A tyrosine, the only one in the chain, sat just past the last helix of the target, a signal transduction protein from Halobacteriales. The starting design was a 93-residue minibinder that laid two helices and its C-terminal tail against this protein.

Target sequence: MEIKNIPVARLMTQDLVTVSPETSLVEAGEVLLDRDIGSVVVVDSSGKLVGILTSTDFVNIVTNDLATADATVAEFMTESVVTVGAEATIRDAAATMIADDIEHLPVEKQDGSVAGMLSTTDLTAHLAYLES

Starting design: DAAADRDLELLVRLVAEELRRFRRRARRFAARGADNRRIRRRFRRERRLIDRAKDNLRRLIAERDPDIRDELLDILRDADDDDDDDDRRRRRQ

Here is the predicted structure of the unmutated complex.
Amino acid sequence: MEIKNIPVARLMTQDLVTVSPETSLVEAGEVLLDRDIGSVVVVDSSGKLVGILTSTDFVNIVTNDLATADATVAEFMTESVVTVGAEATIRDAAATMIADDIEHLPVEKQDGSVAGMLSTTDLTAHLAYLES
Amino acid sequence: DAAADRDLELLVRLVAEELRRFRRRARRFAARGADNRRIRRRFRRERRLIDRAKDNLRRLIAERDPDIRDELLDILRDADDDDDDDDRRRRRQ
């Protein structure tokens, strides 16, 4: 069976890009474009995860004209962020992503800090290169 | 065994959703009429990854009992044949 107890830490992206709740939406959008990434983690001044904002959120905001020019990340971020622990397996992560219908899953260390991000694209890439 | 079948089903559903998302992005890009060689190269790479993941899953599926095999192959086939459900709301994460 190719599904093993592989920890999410082995497949996750560790190069996290974070913004603060006070970051403007324009600045957050520039970060997504400049770094060519699908989401940013929102952290408070102590480094605690407080939200997530995705490129899909920006498409919705722009296409529905939801934000003023001075809008902030805090106004539009998802605050009820689902996460997994770094010791969780990719089976646990996949089950969570399917059950909650989510594409991006932040990975937390035992101390509550953010260790990385796991996406459905990461898991798909893993499946594409399985050894038989 | 039932646990291994459940694990395989999770992976099949995950790749099926990735395929649906890819098809939506590709259609939205085509509808805009923009032709960008870097974006087309990215789409080709993503398509190859998804196709390779599907091929690997089909090999694993082929080893299962017929009832499970047919169920899992249908999930993959439906993702390929699905008319895009554009009114289906995306989750916020």

All structures and binding outcomes here were computed, and none was measured.

## Variant 1: position 8

Introducing phenylalanine in place of Leu8 gave much looser predicted binding than the starting design. The leucine, on the binder's first helix, had only grazed the target's Met1. The variant had no reliable pose, and so faint a starting contact did not explain the loss.

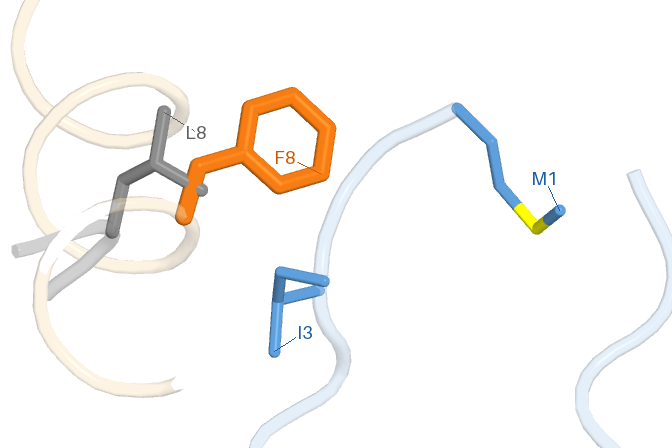
Phenylalanine in place of Leu8 near the target's Met1 and Ile3, with the old side chain gray, the new one orange and target residues blue. Throughout, dashed lines are the polar contacts of just the one model drawn; the text counts only contacts that most of the models share.

## Variant 2: position 10

With isoleucine in place of Leu10, predicted affinity stayed where it was. The leucine had rested on the target's Ala95. Isoleucine reached Ala94 as well, and the binder's Leu14 picked up the target's Ile98. This nonpolar patch seemed to accept either isomer, and the change was not kept.

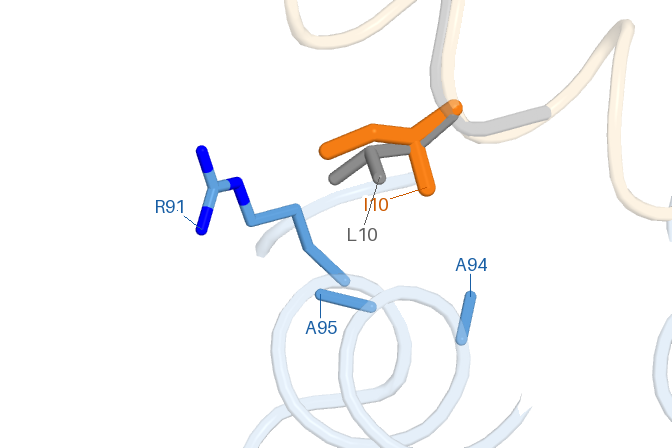
Isoleucine in place of Leu10, with the target's Arg91, Ala94 and Ala95.

## Variant 3: position 49

The binder with glutamine in place of Leu49 was predicted to underperform the best design so far. From the second helix, leucine had packed against the target's Tyr129, whereas glutamine lay against Ala125. The binder's Arg32 gained the target's Thr63, and its Gln93 lost the target's Val81. A polar amide was probably a poor substitute for a hydrocarbon beside the aromatic ring.

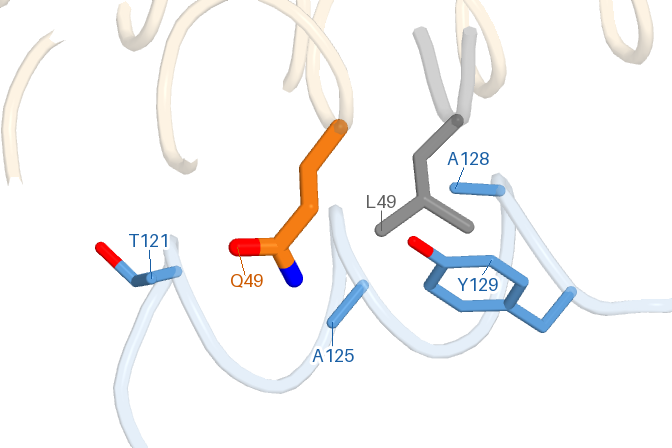
Glutamine in place of Leu49, with the target's Thr121, Ala125, Ala128 and Tyr129.

## Variant 4: position 90

For tyrosine in place of Arg90, the predicted binding outlook was neutral. Neither side chain, out in the binder's tail, held a lasting contact with the target. Elsewhere the target's Arg91 gained packing from the binder's Leu10, but also a like-charged neighbour in the binder's Arg6.

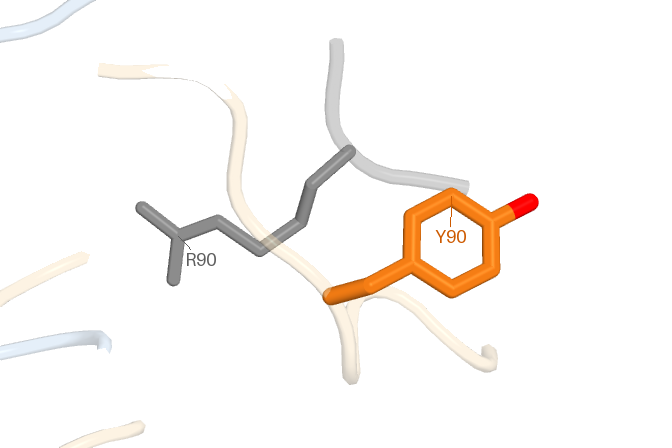
Tyrosine in place of Arg90, with the old binder laid onto the new pose and no target residue near enough to draw.

## Variant 5: position 52

Phenylalanine in place of Arg52 came out behind the best design so far in the prediction. The arginine, on the second helix, had hydrogen-bonded to the backbone of the target's Ala128 and packed against both Ala128 and Tyr129. Phenylalanine, which has no side-chain donor, kept only the Ala128 packing, and the binder's Arg6 drew near the target's Arg91. Arginine's combination of reach and hydrogen bonding probably suited this helix end better.

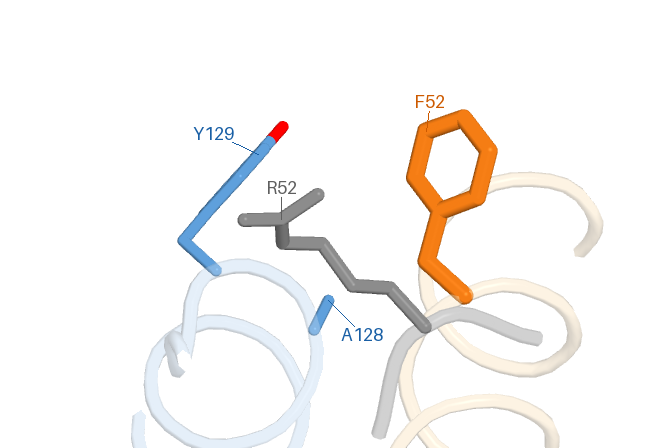
Phenylalanine in place of Arg52, with the target's Ala128 and Tyr129.

## Variant 6: position 49

The computed call on phenylalanine in place of Leu49 was far worse. Leucine's contact with the target's Tyr129 gave way to a complex that could not be modelled with confidence. Since glutamine had also fared poorly, being nonpolar was evidently not enough on its own, and the rigid ring may have been too bulky.

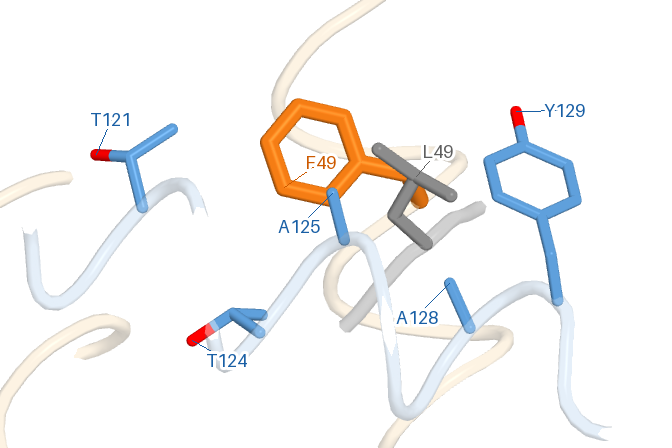
Phenylalanine in place of Leu49, with the target's Thr124, Ala125, Ala128 and Tyr129.

## Variant 7: position 92

Introducing isoleucine in place of Arg92 left predicted binding steady. Both residues hydrogen-bonded to the target's Thr78 through their own backbone, which may be why the side chain at this tail position mattered little. The binder's Glu18 lost its packing on the target's Thr124 without evident cost.

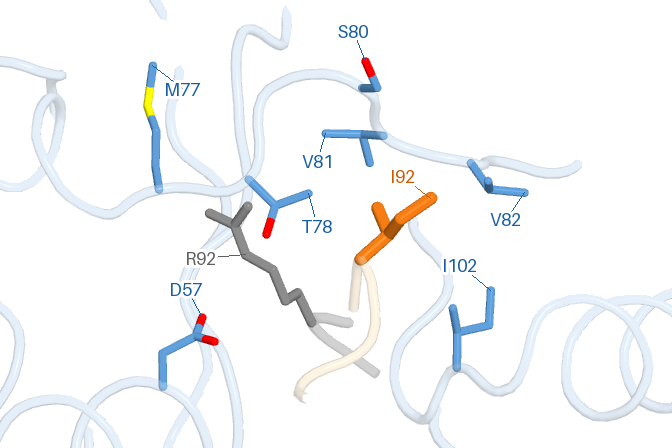
Isoleucine in place of Arg92, with the target's Thr78, Ser80, Val81 and Val82.

## Variant 8: position 18

With glycine in place of Glu18, predicted affinity fell sharply. The glutamate had reached from the first helix to hydrogen-bond with the target's Thr120 and Thr121 and lie against Thr120 and Thr124. No dependable pose remained. Glycine removed a carboxylate well suited to threonine hydroxyls, and it may also have weakened the helix.

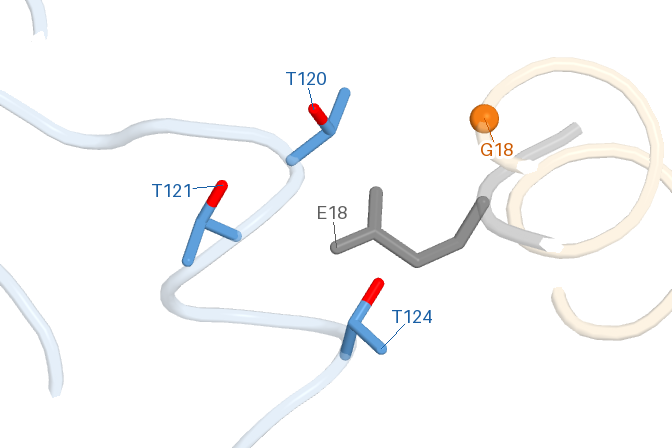
Glycine in place of Glu18, with the target's Thr120, Thr121 and Thr124.

## Variant 9: position 7

The binder with glycine in place of Asp7 was predicted to fall far short of the best design so far. The aspartate, early in the first helix, had packed against the target's Arg91 and formed a salt bridge with it. The variant's placement was uncertain. Loss of the charge pair was a likely cause, though added backbone flexibility could have contributed.

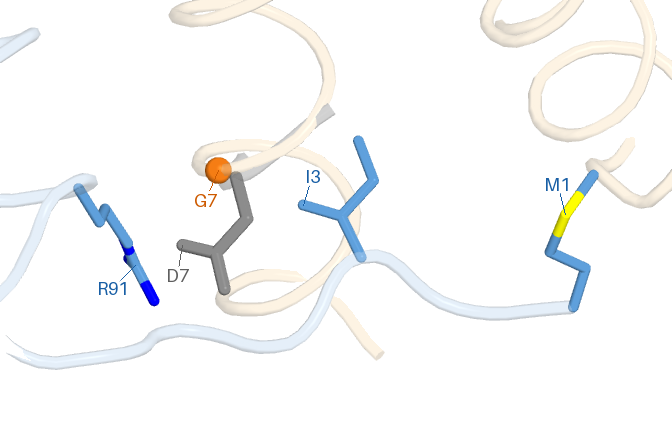
Glycine in place of Asp7, with the target's Met1, Ile3 and Arg91.

## Variant 10: position 53

For tryptophan in place of Ala53, the predicted outlook was strongly negative. The alanine's methyl group had sat against the target's Leu127 and Ala128, where the binder's second helix passed close. Tryptophan yielded no trustworthy pose, probably because an indole could not fit there.

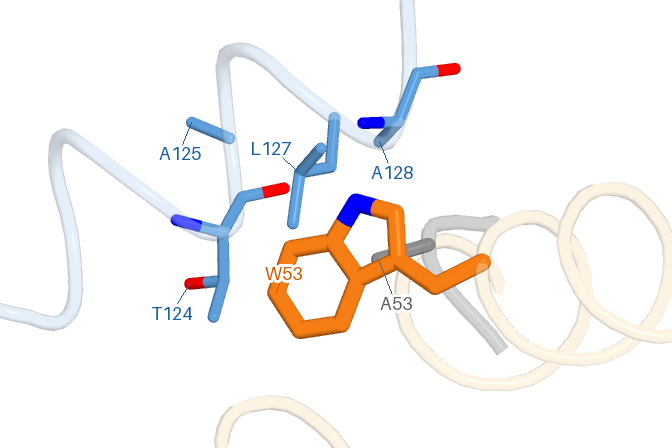
Tryptophan in place of Ala53, with the target's Thr124, Ala125, Leu127 and Ala128.

## Variant 11: position 28

Tyrosine in place of Arg28 was predicted to come out level with the best design so far. The arginine had just brushed the target's Val59, and tyrosine found no persistent partner. Although the binder's Leu10 gained the target's Arg91, this part of the first helix appeared peripheral.

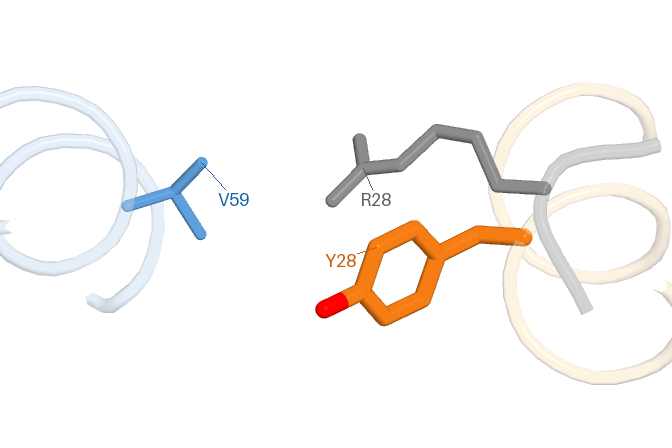
Tyrosine in place of Arg28, with the target's Val59.

## Variant 12: position 90

The computed call on lysine in place of Arg90 was no difference. Lysine kept the positive charge and, like arginine, stayed mostly clear of the target. The binder's Leu49 gained the target's Ala128, while its Arg92 lost the backbone bond to the target's Thr78.

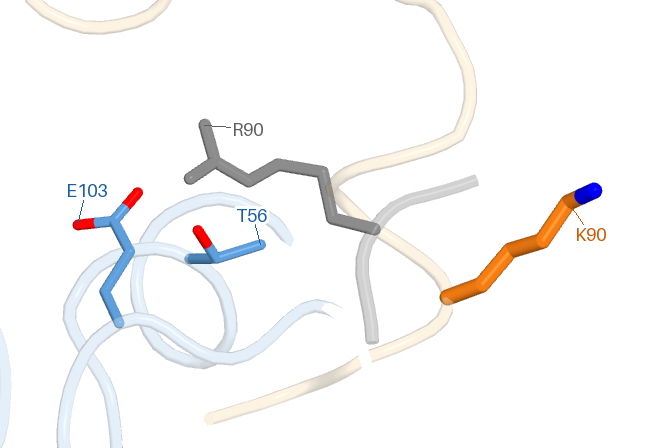
Lysine in place of Arg90, with the target's Thr56 and Glu103.

## Variant 13: position 50

Introducing leucine in place of Ile50 loosened predicted binding greatly. The isoleucine, on the second helix, had made only glancing contact with the target's Thr124, yet the variant could not be placed reliably. The contacts did not account for this, though the altered branching may have disturbed packing within the binder.

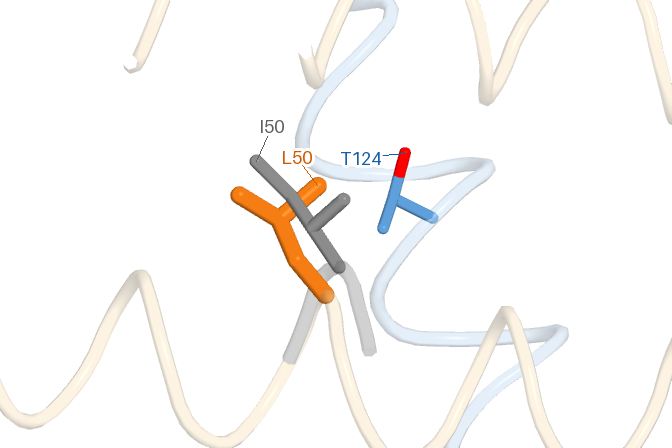
Leucine in place of Ile50, with the target's Thr124.

## Variant 14: position 90

With leucine in place of Arg90, predicted affinity held about constant. Where arginine had lacked a steady partner, leucine skimmed the target's Thr56. The binder's Glu18 lost its packing on the target's Thr124, and its Arg52 lost the bond to the target's Ala128. That bond alone was therefore unlikely to explain the earlier result at position 52. Position 90 had accepted aromatic, charged and aliphatic residues alike.

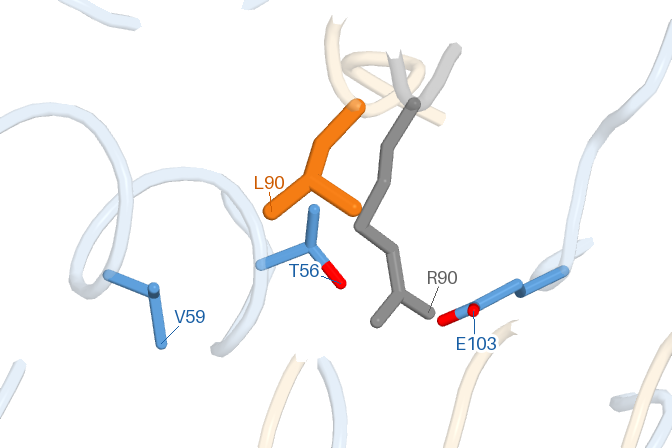
Leucine in place of Arg90, with the target's Thr56, Val59 and Glu103.

## Variant 15: position 49

The binder with valine in place of Leu49 was predicted to outbind the best design so far, still the starting sequence, and this change was carried forward. Valine kept leucine's contact with the target's Tyr129 and added Ala125, although the binder's Arg92 lost its bond to the target's Thr78. Glutamine had also touched Ala125, so that contact alone was no explanation. Taken with glutamine and phenylalanine, valine suggested a preference for a compact, nonpolar side chain.

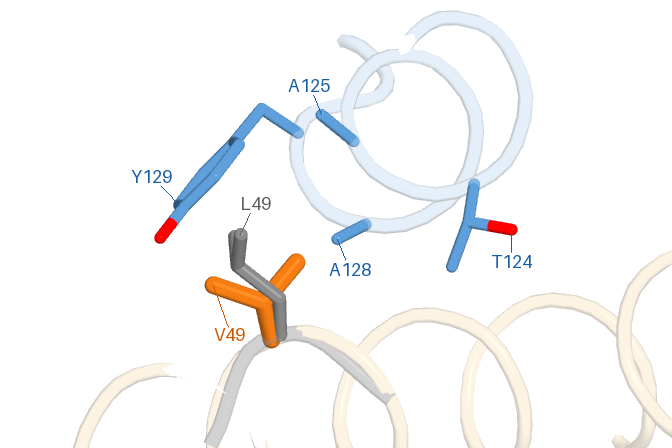
Valine in place of Leu49, with the target's Thr124, Ala125, Ala128 and Tyr129.

## Variant 16: position 11

For phenylalanine in place of Leu11, made on the Val49 design, the predicted outlook was strongly positive, and the change was kept. From the first helix, leucine had touched the target's Ile3 and Leu127. The ring retained both and extended to Ile90 and Ala94, apparently filling a hydrophobic pocket more completely.

The second helix also engaged the target's N-terminus, with the binder's Asn56 and Arg59 against Met1 and its Leu60 against Ile3. These gains seemed to outweigh the packing lost between the binder's Glu18 and the target's Thr121, and between the binder's Val49 and the target's Tyr129.

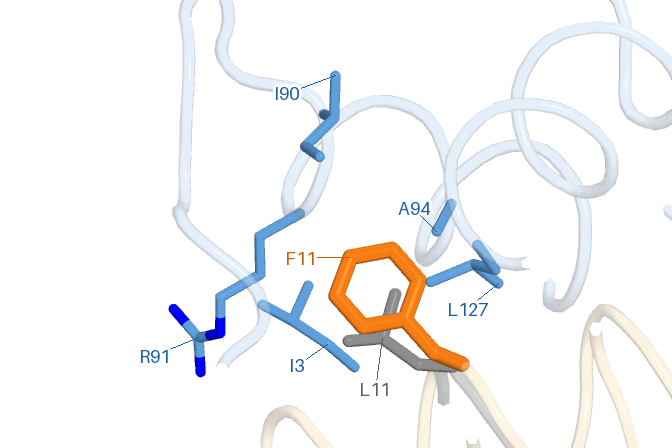
Phenylalanine in place of Leu11, with the target's Ile3, Ile90, Ala94 and Leu127.

## The resulting design

The best design overall carried valine in place of Leu49 and phenylalanine in place of Leu11. It was predicted to bind far better than the start, with a confidently modelled interface.

Final sequence: DAAADRDLELFVRLVAEELRRFRRRARRFAARGADNRRIRRRFRRERRVIDRAKDNLRRLIAERDPDIRDELLDILRDADDDDDDDDRRRRRQ

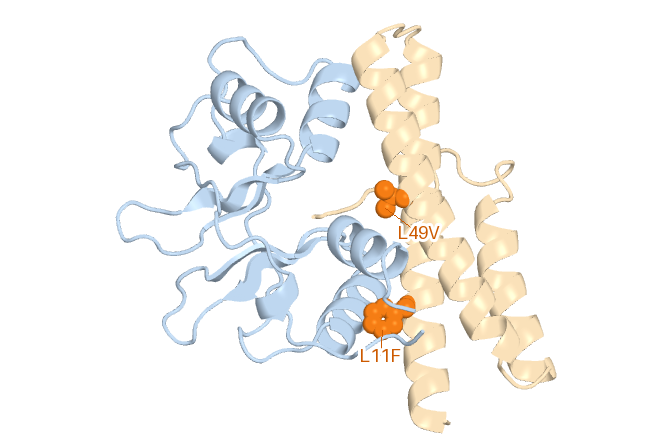
The whole final complex, with the target pale blue, the binder pale orange and the side chains that differ from the start as orange spheres.

## What the target wanted

The predictions favored a hydrophobic centre on the binder's first helix. Phenylalanine at 11 lay among the target's Ile3, Ile90, Ala94 and Leu127, flanked by leucine or isoleucine at 10 and the untested Leu14. Around that centre they favored acidic side chains, with the binder's Asp7 facing the target's Arg91 and its Glu18 facing the target's Thr120 and Thr121.

On the second helix they favored small nonpolar residues, Val49 and Ala53, against the target's last helix, with Arg52 reaching the target's Ala128 and Tyr129. The binder's Arg21, Arg42 and Arg91 formed salt bridges, and its Asn56 and Gln93 bonded to the target's backbone, but none of these was varied.

The predictions disfavored glycine at 7 or 18, the aromatic rings tried at 8, 49, 52 and 53, glutamine at 49 and leucine at 50. The changes tried at 28, 90 and 92 made little difference. Added bulk was predicted to help only at position 11, where the target appeared to have a nonpolar pocket to receive it.